# Side-chain requirements of a nanobody against Fusobacterium RelE

A helical surface that mixes charged and nonpolar side chains poses a double problem: a binder must cover the hydrocarbon while leaving each nearby charge with a partner or with access to water. The site considered here, where lysines and glutamates lie among phenylalanines and isoleucines, belongs to the addiction module toxin RelE from Fusobacterium. The binder is a 119-residue nanobody (VHH).

Target sequence: MEIRYKNKRIRDICENEKKAIKKYNKIIAEKLIFSIEFLKNSKSLKDVADYNNFRLHELKYERKGQFAIDLGKTTGYRLIIEPVTVNKENEIISYESINIVEIMEVSNHYE

Starting nanobody sequence: QLQLVESGGGLVQPGGSLRLSCEASGFTVSDNIMYWYRQAPGKQRELVAFIISGGETLYADSVKGRFTISRDNAKNTVYLQMNSLRPEDTAIYYCVTLIGSDPDANRYWGKGTPVTVSS

The two are predicted to dock like this:
Amino acid sequence: MEIRYKNKRIRDICENEKKAIKKYNKIIAEKLIFSIEFLKNSKSLKDVADYNNFRLHELKYERKGQFAIDLGKTTGYRLIIEPVTVNKENEIISYESINIVEIMEVSNHYE
Amino acid sequence: QLQLVESGGGLVQPGGSLRLSCEASGFTVSDNIMYWYRQAPGKQRELVAFIISGGETLYADSVKGRFTISRDNAKNTVYLQMNSLRPEDTAIYYCVTLIGSDPDANRYWGKGTPVTVSS
């Protein structure tokens, strides 16, 4: 799956384990690196949805169209991603059709 | 004093199997993320598999279903079981971990063990 980043800051954290450890901790950094590599090796969002440990779910209200991935069951941290589509009217029709995502942020408060 | 010692590489025919070992010293493998990388001649290093401290594993798409990463915590050792080997798997295989004080070196690399898949 193709990965895009909202900005340079989130790209640096997601692609540099040492920066992720410095910003968060070793456990969250490991989960983040695992999640990024999982996304890169996935064919589509379907593979992500099928991985139970991620608890992939769509966010609501102002974040509708964005998804959260768990960065460990007990950490309270989430990786927020947004599908990249050419046609918005076809968004979220099928997870198998989503093969490009943008990494928005890592958050411990995503209500 | 960190050491990663890979072994188990060699020459094997297509369809064959090899088991690579990585014995670690100076740190505990179960407390750290452990990787297998490979580098074929003239190509960039690529991730093959890794295992995080919690035991979750991930594989490159090219090796899924053929390779298995595992660890033996009593021996402080990480393994890569490679089945159904193809000529495209020919590379130097590296055991890697994230340990180091250098800001520009976020991974510590073993010396590598060569694997050749050829008839």

All structures and outcomes are computed rather than measured, with each effect obtained by comparing the scores of predicted interfaces. Numbering runs sequentially along each chain and follows no antibody scheme. Replacements are always in the nanobody, and each variant is compared with the parent sequence, meaning the best design up to that point.

## CDR2 and the target helix around Phe34

The first variant combines E56D and L58D in CDR2, and its computed binding goes down sharply. In the parent sequence, Glu56 forms a salt bridge with target Lys31, lies against target Phe34 and hydrogen-bonds to target Tyr51 and Asn53, while Leu58 covers target Phe34, Glu37 and Phe38. The variant cannot be placed reliably on the target. Aspartate shortens the reach of position 56 and, at 58, would bring a negative charge to aromatic rings and a glutamate, so either replacement could contribute.

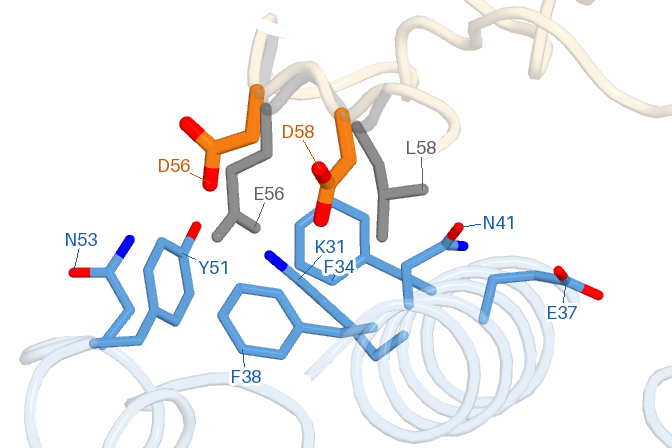
E56D and L58D laid onto the parent pose, with old side chains in gray, new ones in orange and target residues, including Lys31, Phe34 and Phe38, in blue. Each close-up shows one of several predicted models, with close polar atoms joined by dashes; the description keeps to bonds found in a majority of the models.

Pairing S53K in CDR2 with R107F in CDR3 is predicted to destabilize the complex greatly. Ser53 hydrogen-bonds to target Glu30 through both backbone and side chain, and Arg107 forms a salt bridge with target Glu17. No dependable arrangement emerges for the variant. Lysine complements a glutamate in charge but may be too long for the space serine occupies, and phenylalanine cannot form a salt bridge.

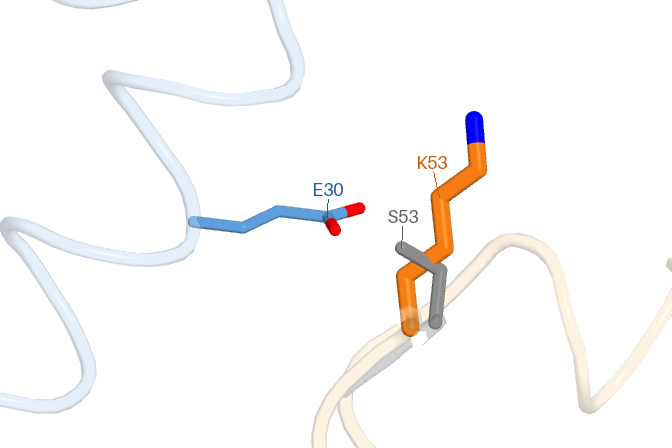
S53K beside target Glu30.

With F50E and L58N, both in CDR2, the design ranks far lower. Phe50 and Leu58 share the surface formed by target Phe34 and Glu37, and without them the model finds no convincing binding mode. Polar side chains are costly to remove from water and probably make poor partners for the target's aromatic ring.

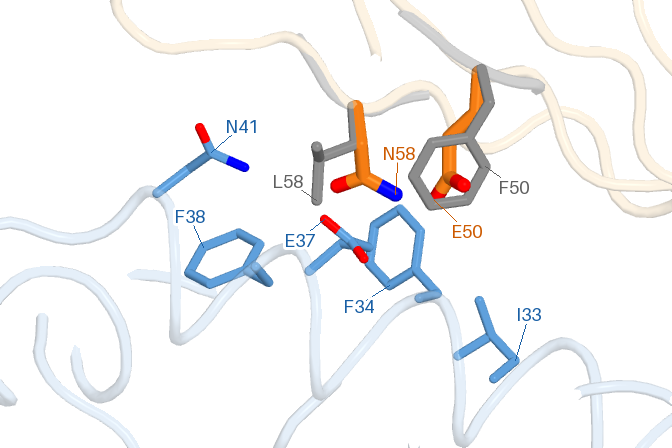
F50E and L58N laid onto the parent pose near target Phe34, Glu37 and Phe38.

## Polar contacts across the three loops

G54D in CDR2 and P103D in CDR3 together raise computed binding. Gly54 has no persistent contact, whereas Asp54 forms a salt bridge with target Lys31, the lysine that also pairs with the binder's Glu56. Position 103 only grazes target Lys18 before and after. The added charge pair is a plausible explanation, although neither replacement is tested alone. Both are carried into the parent sequence.

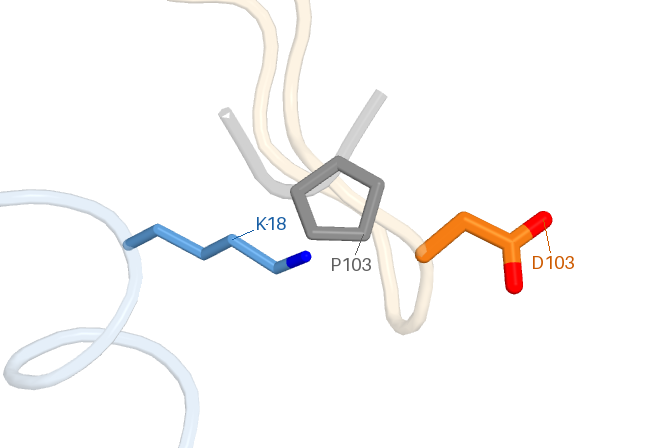
P103D near target Lys18, with the previous binder laid onto the new pose.

A variant with S53G in CDR2 and D104Y in CDR3 ranks about level with the parent sequence and is not retained. Gly53 keeps the backbone hydrogen bond to target Glu30 but lacks the side-chain bond. Tyr104 gives up a marginal contact with target Lys18, and the binder's Asn32 loses its hydrogen bond to target Lys26. The serine hydroxyl thus appears dispensable when the backbone interaction survives.

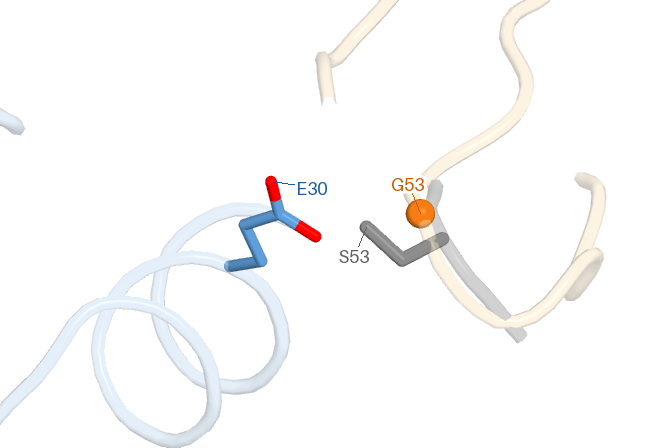
S53G next to target Glu30.

Combining N32S in CDR1 with L58G in CDR2 gives a design that is inferior by the score. Ser32 does not reproduce the hydrogen bond from Asn32 to target Lys26. Gly58 retains only a trace of contact with target Phe34, where leucine spans target Phe34, Glu37 and Phe38. Uncovering this largely aromatic patch is a likely cost.

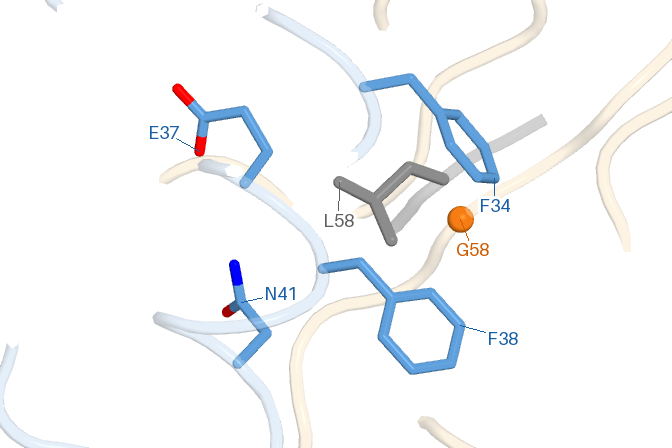
L58G facing target Phe34, Glu37, Phe38 and Asn41.

Y35L in CDR1 and E56D in CDR2 leave computed binding essentially unchanged, and the parent sequence stands. Tyr35, which hydrogen-bonds to target Glu17 in the starting model, only brushes target Ile33 in this parent, and Leu35 has no regular partner. Asp56 still engages target Lys31 and Phe34 but loses the hydrogen bonds to target Tyr51 and Asn53. Tolerance of the shorter acid here suggests that L58D is the larger burden in the first variant.

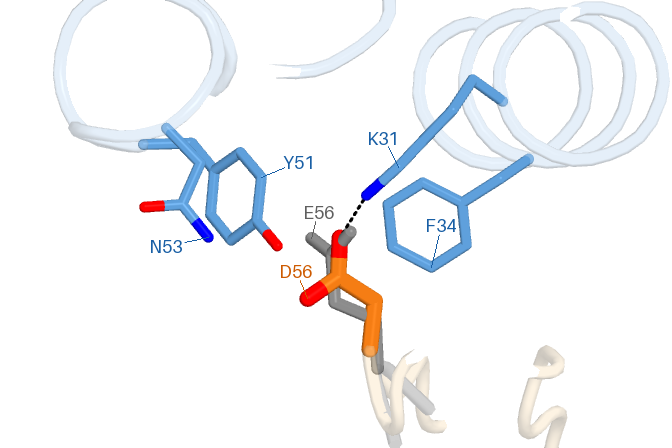
E56D among target Lys31, Phe34, Tyr51 and Asn53.

The single CDR3 replacement R107N is roughly equivalent by the score and is not adopted. In this parent, Arg107 no longer holds its original salt bridge to target Glu17, and asparagine is equally disengaged, so there seems little to lose. A backbone hydrogen bond between the binder's Asp31 and target Lys26 disappears without evident penalty.

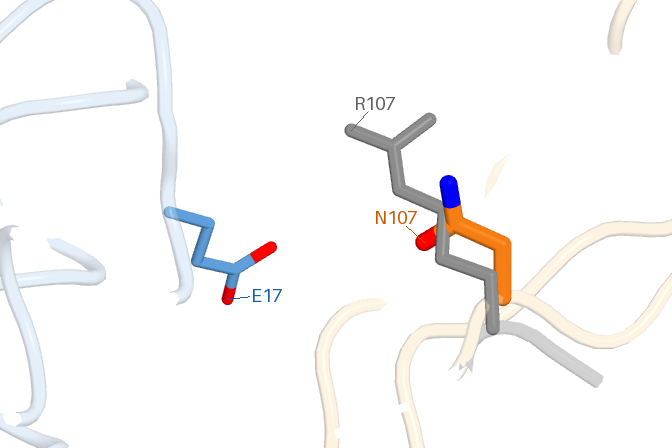
R107N shown with target Glu17.

## The aromatic patch at Phe34 and Phe38

Introducing E56R and L58F into CDR2 is predicted to destabilize the complex severely. The variant has no trustworthy pose, so any explanation rests on the parent's contacts. Arginine would put a positive charge beside target Lys31 in place of a salt bridge, while a rigid phenyl ring may fit target Phe34 and Phe38 less well than leucine does.

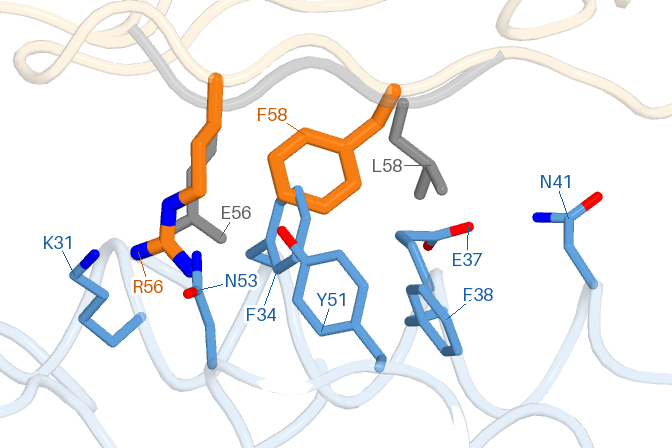
E56R and L58F laid onto the parent pose around target Lys31, Phe34, Phe38 and Tyr51.

L58G on its own ranks far lower than the parent sequence. Removing the side chain that covers target Phe34, Glu37 and Phe38 leaves the nanobody's placement uncertain. This variant isolates the importance of Leu58, probably as a source of buried nonpolar surface, though glycine may also loosen the backbone. The contacts do not explain why the loss is milder when N32S accompanies it.

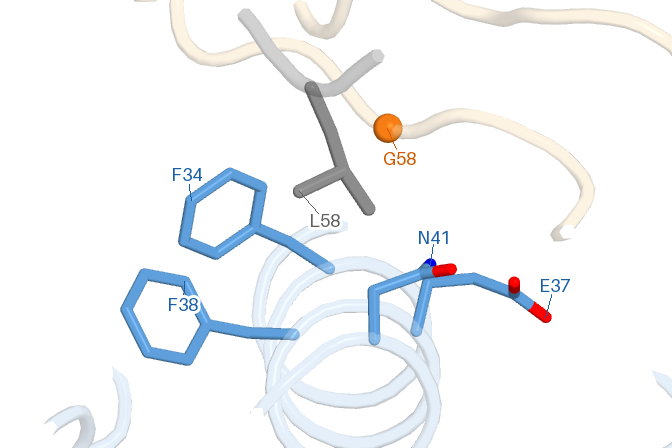
L58G opposite target Phe34, Glu37, Phe38 and Asn41.

## CDR3 near target residues 16 to 22, and the CDR2 face

Two CDR3 replacements, D104K and R107K, are together predicted to stabilize the complex. Neither lysine does much directly: position 104 trades a faint contact with target Lys18 for one with target Asn16, and the previously disengaged position 107 just reaches target Glu37. Elsewhere, the binder's Tyr59 and Gly100 gain backbone hydrogen bonds to target Asn41 and Lys18, respectively, and its Ala105 settles against target Asn16, while its Asn32 releases target Lys26. The benefit may therefore be indirect, arising from how the loops sit. Both lysines enter the parent sequence.

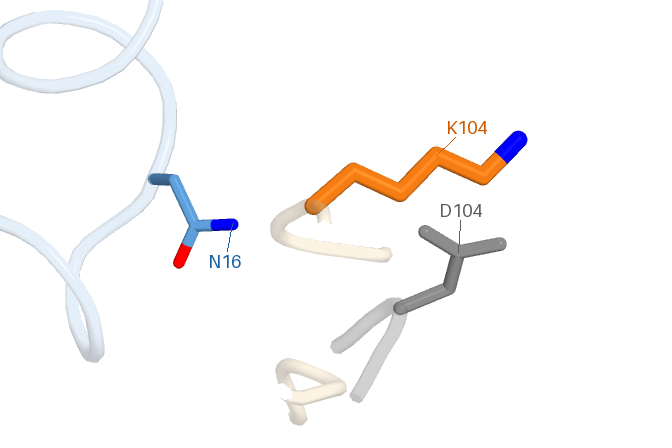
D104K near target Asn16, with the previous binder laid onto the new pose.

When E56F in CDR2 is combined with D103N in CDR3, computed binding goes down steeply. Phe56 still meets target Phe34 but forfeits the salt bridge to target Lys31 and the hydrogen bonds to target Tyr51 and Asn53. Asp103 in this parent makes backbone hydrogen bonds to target Asn16 and Lys19, whereas Asn103 only skims the latter. The binder's Ile52, Leu58 and Tyr59 also lose contacts, which suggests a wider disturbance of CDR2 and that a ring cannot substitute for the acid at 56.

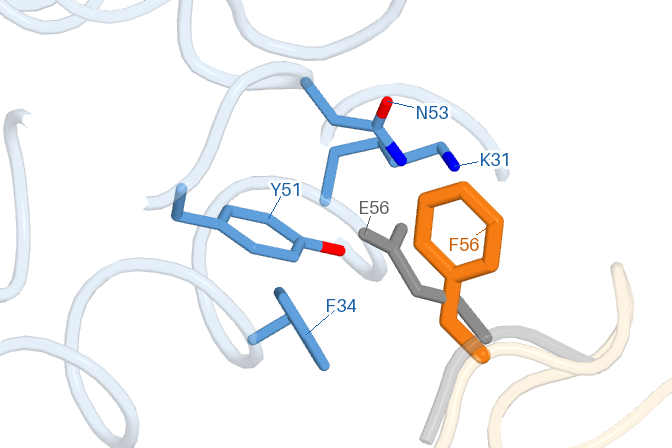
E56F with target Lys31, Phe34, Tyr51 and Asn53.

The variant carrying L58G in CDR2 and D103S in CDR3 is far inferior by the score. Its pose is too uncertain to show whether Ser103 preserves the backbone bonds to target Asn16 and Lys19. Since L58G alone causes a large loss in an earlier parent, exposing target Phe34 and Phe38 could be sufficient explanation.

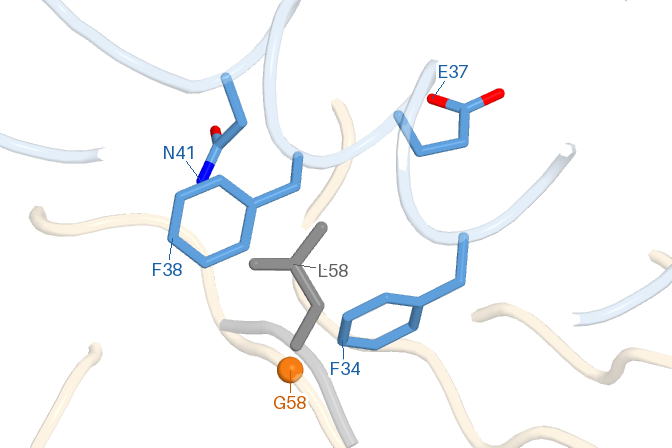
L58G laid onto the parent pose beside target Phe34, Glu37, Phe38 and Asn41.

With the single CDR3 replacement G100L, the design ranks higher. Gly100 offers a backbone hydrogen bond to target Lys18, whereas Leu100 rests against target Ile21. The binder's Ala105 moves from target Asn16 to target Glu17 and Lys18, and its Ile52 loses contact with target Glu30. The gain belongs to this one replacement and plausibly comes from burying two aliphatic side chains against each other. Leu100 joins the parent sequence.

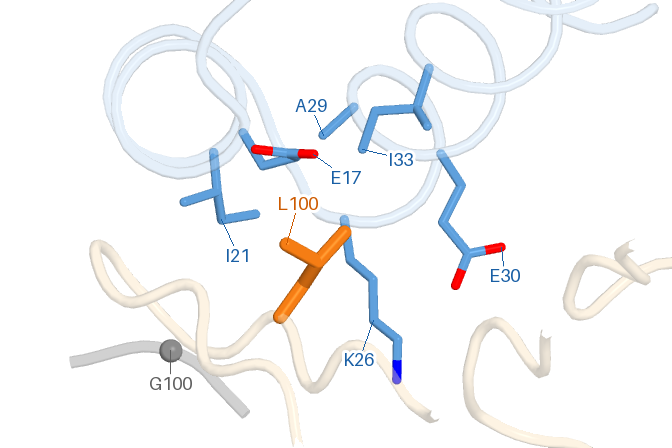
G100L near target Glu17, Ile21, Ala29 and Ile33, with the previous binder laid onto the new pose.

E56D in CDR2 together with A105K in CDR3 is predicted to destabilize the complex strongly. Asp56 again keeps target Lys31 and Phe34 while losing target Tyr51 and Asn53. Lys105 scarcely reaches target Glu17, where alanine fits against both target Glu17 and Lys18. The binder's Tyr59 loses its bond to target Asn41, although Leu100 gains contact with target Glu30. The earlier tolerance of E56D points toward the long, charged residue at 105, but the shorter acid may also cost more in this parent.

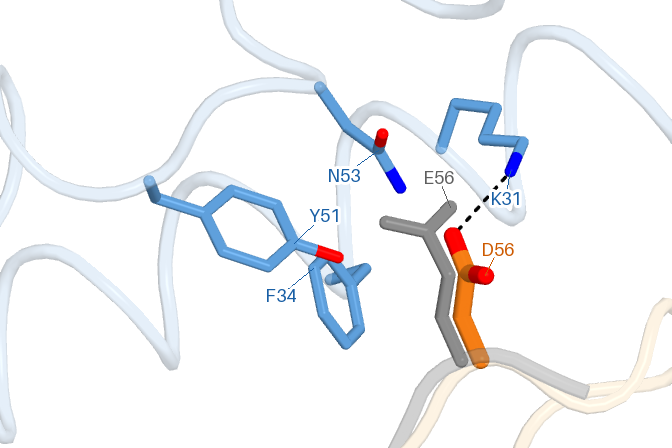
E56D beside target Lys31, Phe34, Tyr51 and Asn53.

## Nonpolar contacts and their polar surroundings

For L58W in CDR2 with L100E in CDR3, computed binding goes down. Trp58 keeps target Phe34, Phe38 and Asn41 but not Glu37, and Glu100 leaves target Ile21 for target Lys18. The nanobody shifts, so that its Lys107 gains a salt bridge to target Glu37, while its Tyr59 and Ala105 lose their hold on the target. Extra bulk at 58, a charge facing isoleucine at 100, or both may drive the movement.

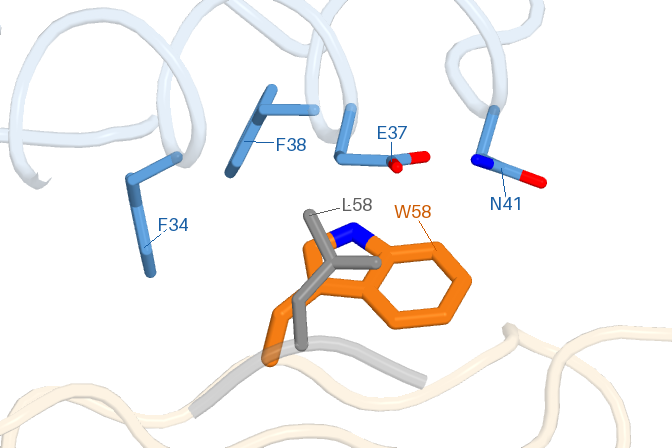
L58W against target Phe34, Glu37, Phe38 and Asn41.

N32S in CDR1 plus K107R in CDR3 ranks about the same as the parent sequence, which is kept. Position 32 is peripheral with either residue. Arg107 turns a glancing contact with target Glu17 into a salt bridge, and the binder's Leu47, Ile52 and Leu100 gain contacts with target Glu37 or Glu30, while Leu58 loses target Phe34. These changes may offset one another, or each may matter little.

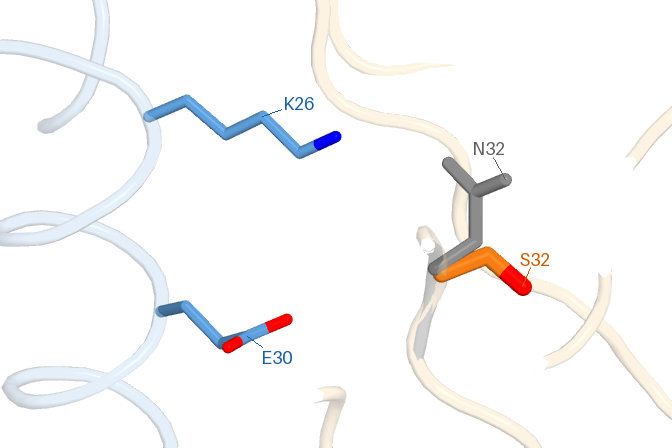
N32S near target Lys26 and Glu30.

I52F in CDR2 and K107Y in CDR3 yield a design that is far inferior by the score. Ile52 nestles against target Lys31 and Phe34, whereas Lys107 hardly meets target Glu17, and the variant gives no credible pose. Because position 107 accepts several polar residues, crowding by the ring at 52 is a reasonable inference. However, both variants with an aromatic residue at 107 fare badly, so a contribution from tyrosine cannot be excluded.

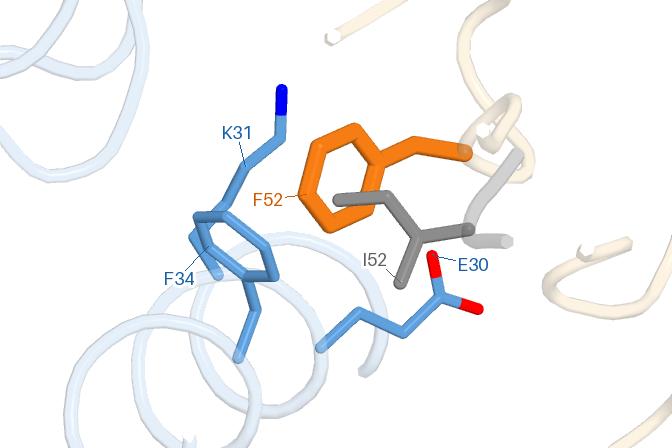
I52F among target Glu30, Lys31 and Phe34.

## The whole interface

The best design is the G100L variant, which also carries G54D, P103D, D104K and R107K. It ranks far higher than the starting nanobody, and its interface is predicted with confidence.

Final nanobody sequence: QLQLVESGGGLVQPGGSLRLSCEASGFTVSDNIMYWYRQAPGKQRELVAFIISDGETLYADSVKGRFTISRDNAKNTVYLQMNSLRPEDTAIYYCVTLILSDDKANKYWGKGTPVTVSS

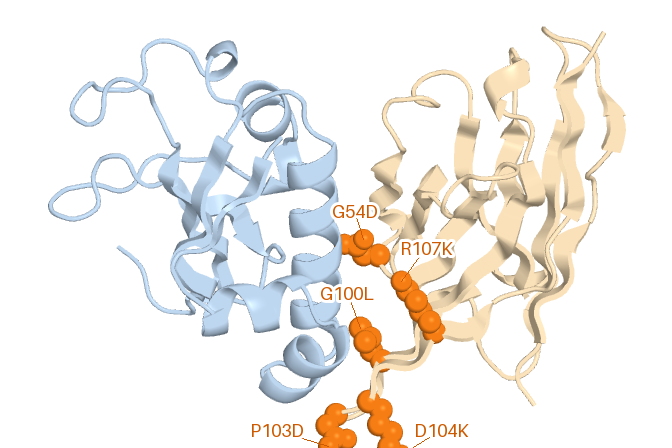
The final complex, with the target in pale blue, the nanobody in pale orange and side chains that differ from the start as orange spheres.

The predictions favor a binder whose CDR2 surrounds target Phe34 with the nonpolar side chains of Phe50, Ile52 and Leu58. The evidence is most direct for Leu58, which also covers target Phe38. Around this core they favor acids at 54 and 56 facing target Lys31, with glutamate at 56 long enough to reach target Tyr51 and Asn53, and a small residue at 53 that preserves the backbone bond to target Glu30. Backbone bonds from the binder's Tyr59 and Asp61 to target Asn41 complete this face. In CDR3, they favor leucine at 100 against target Ile21 and, less certainly, a small residue at 105 beside target Glu17 and Lys18.

Binder positions 32, 35 and 104 appear more permissive, as does 107 among polar residues. The predictions argue most clearly against removing the side chain at 58. On the evidence of paired replacements, they also disfavor polar residues at 50 or 58, a basic or aromatic residue at 56, an acid at 100, lysine at 53 or 105, and aromatic rings at 52, 58 or 107.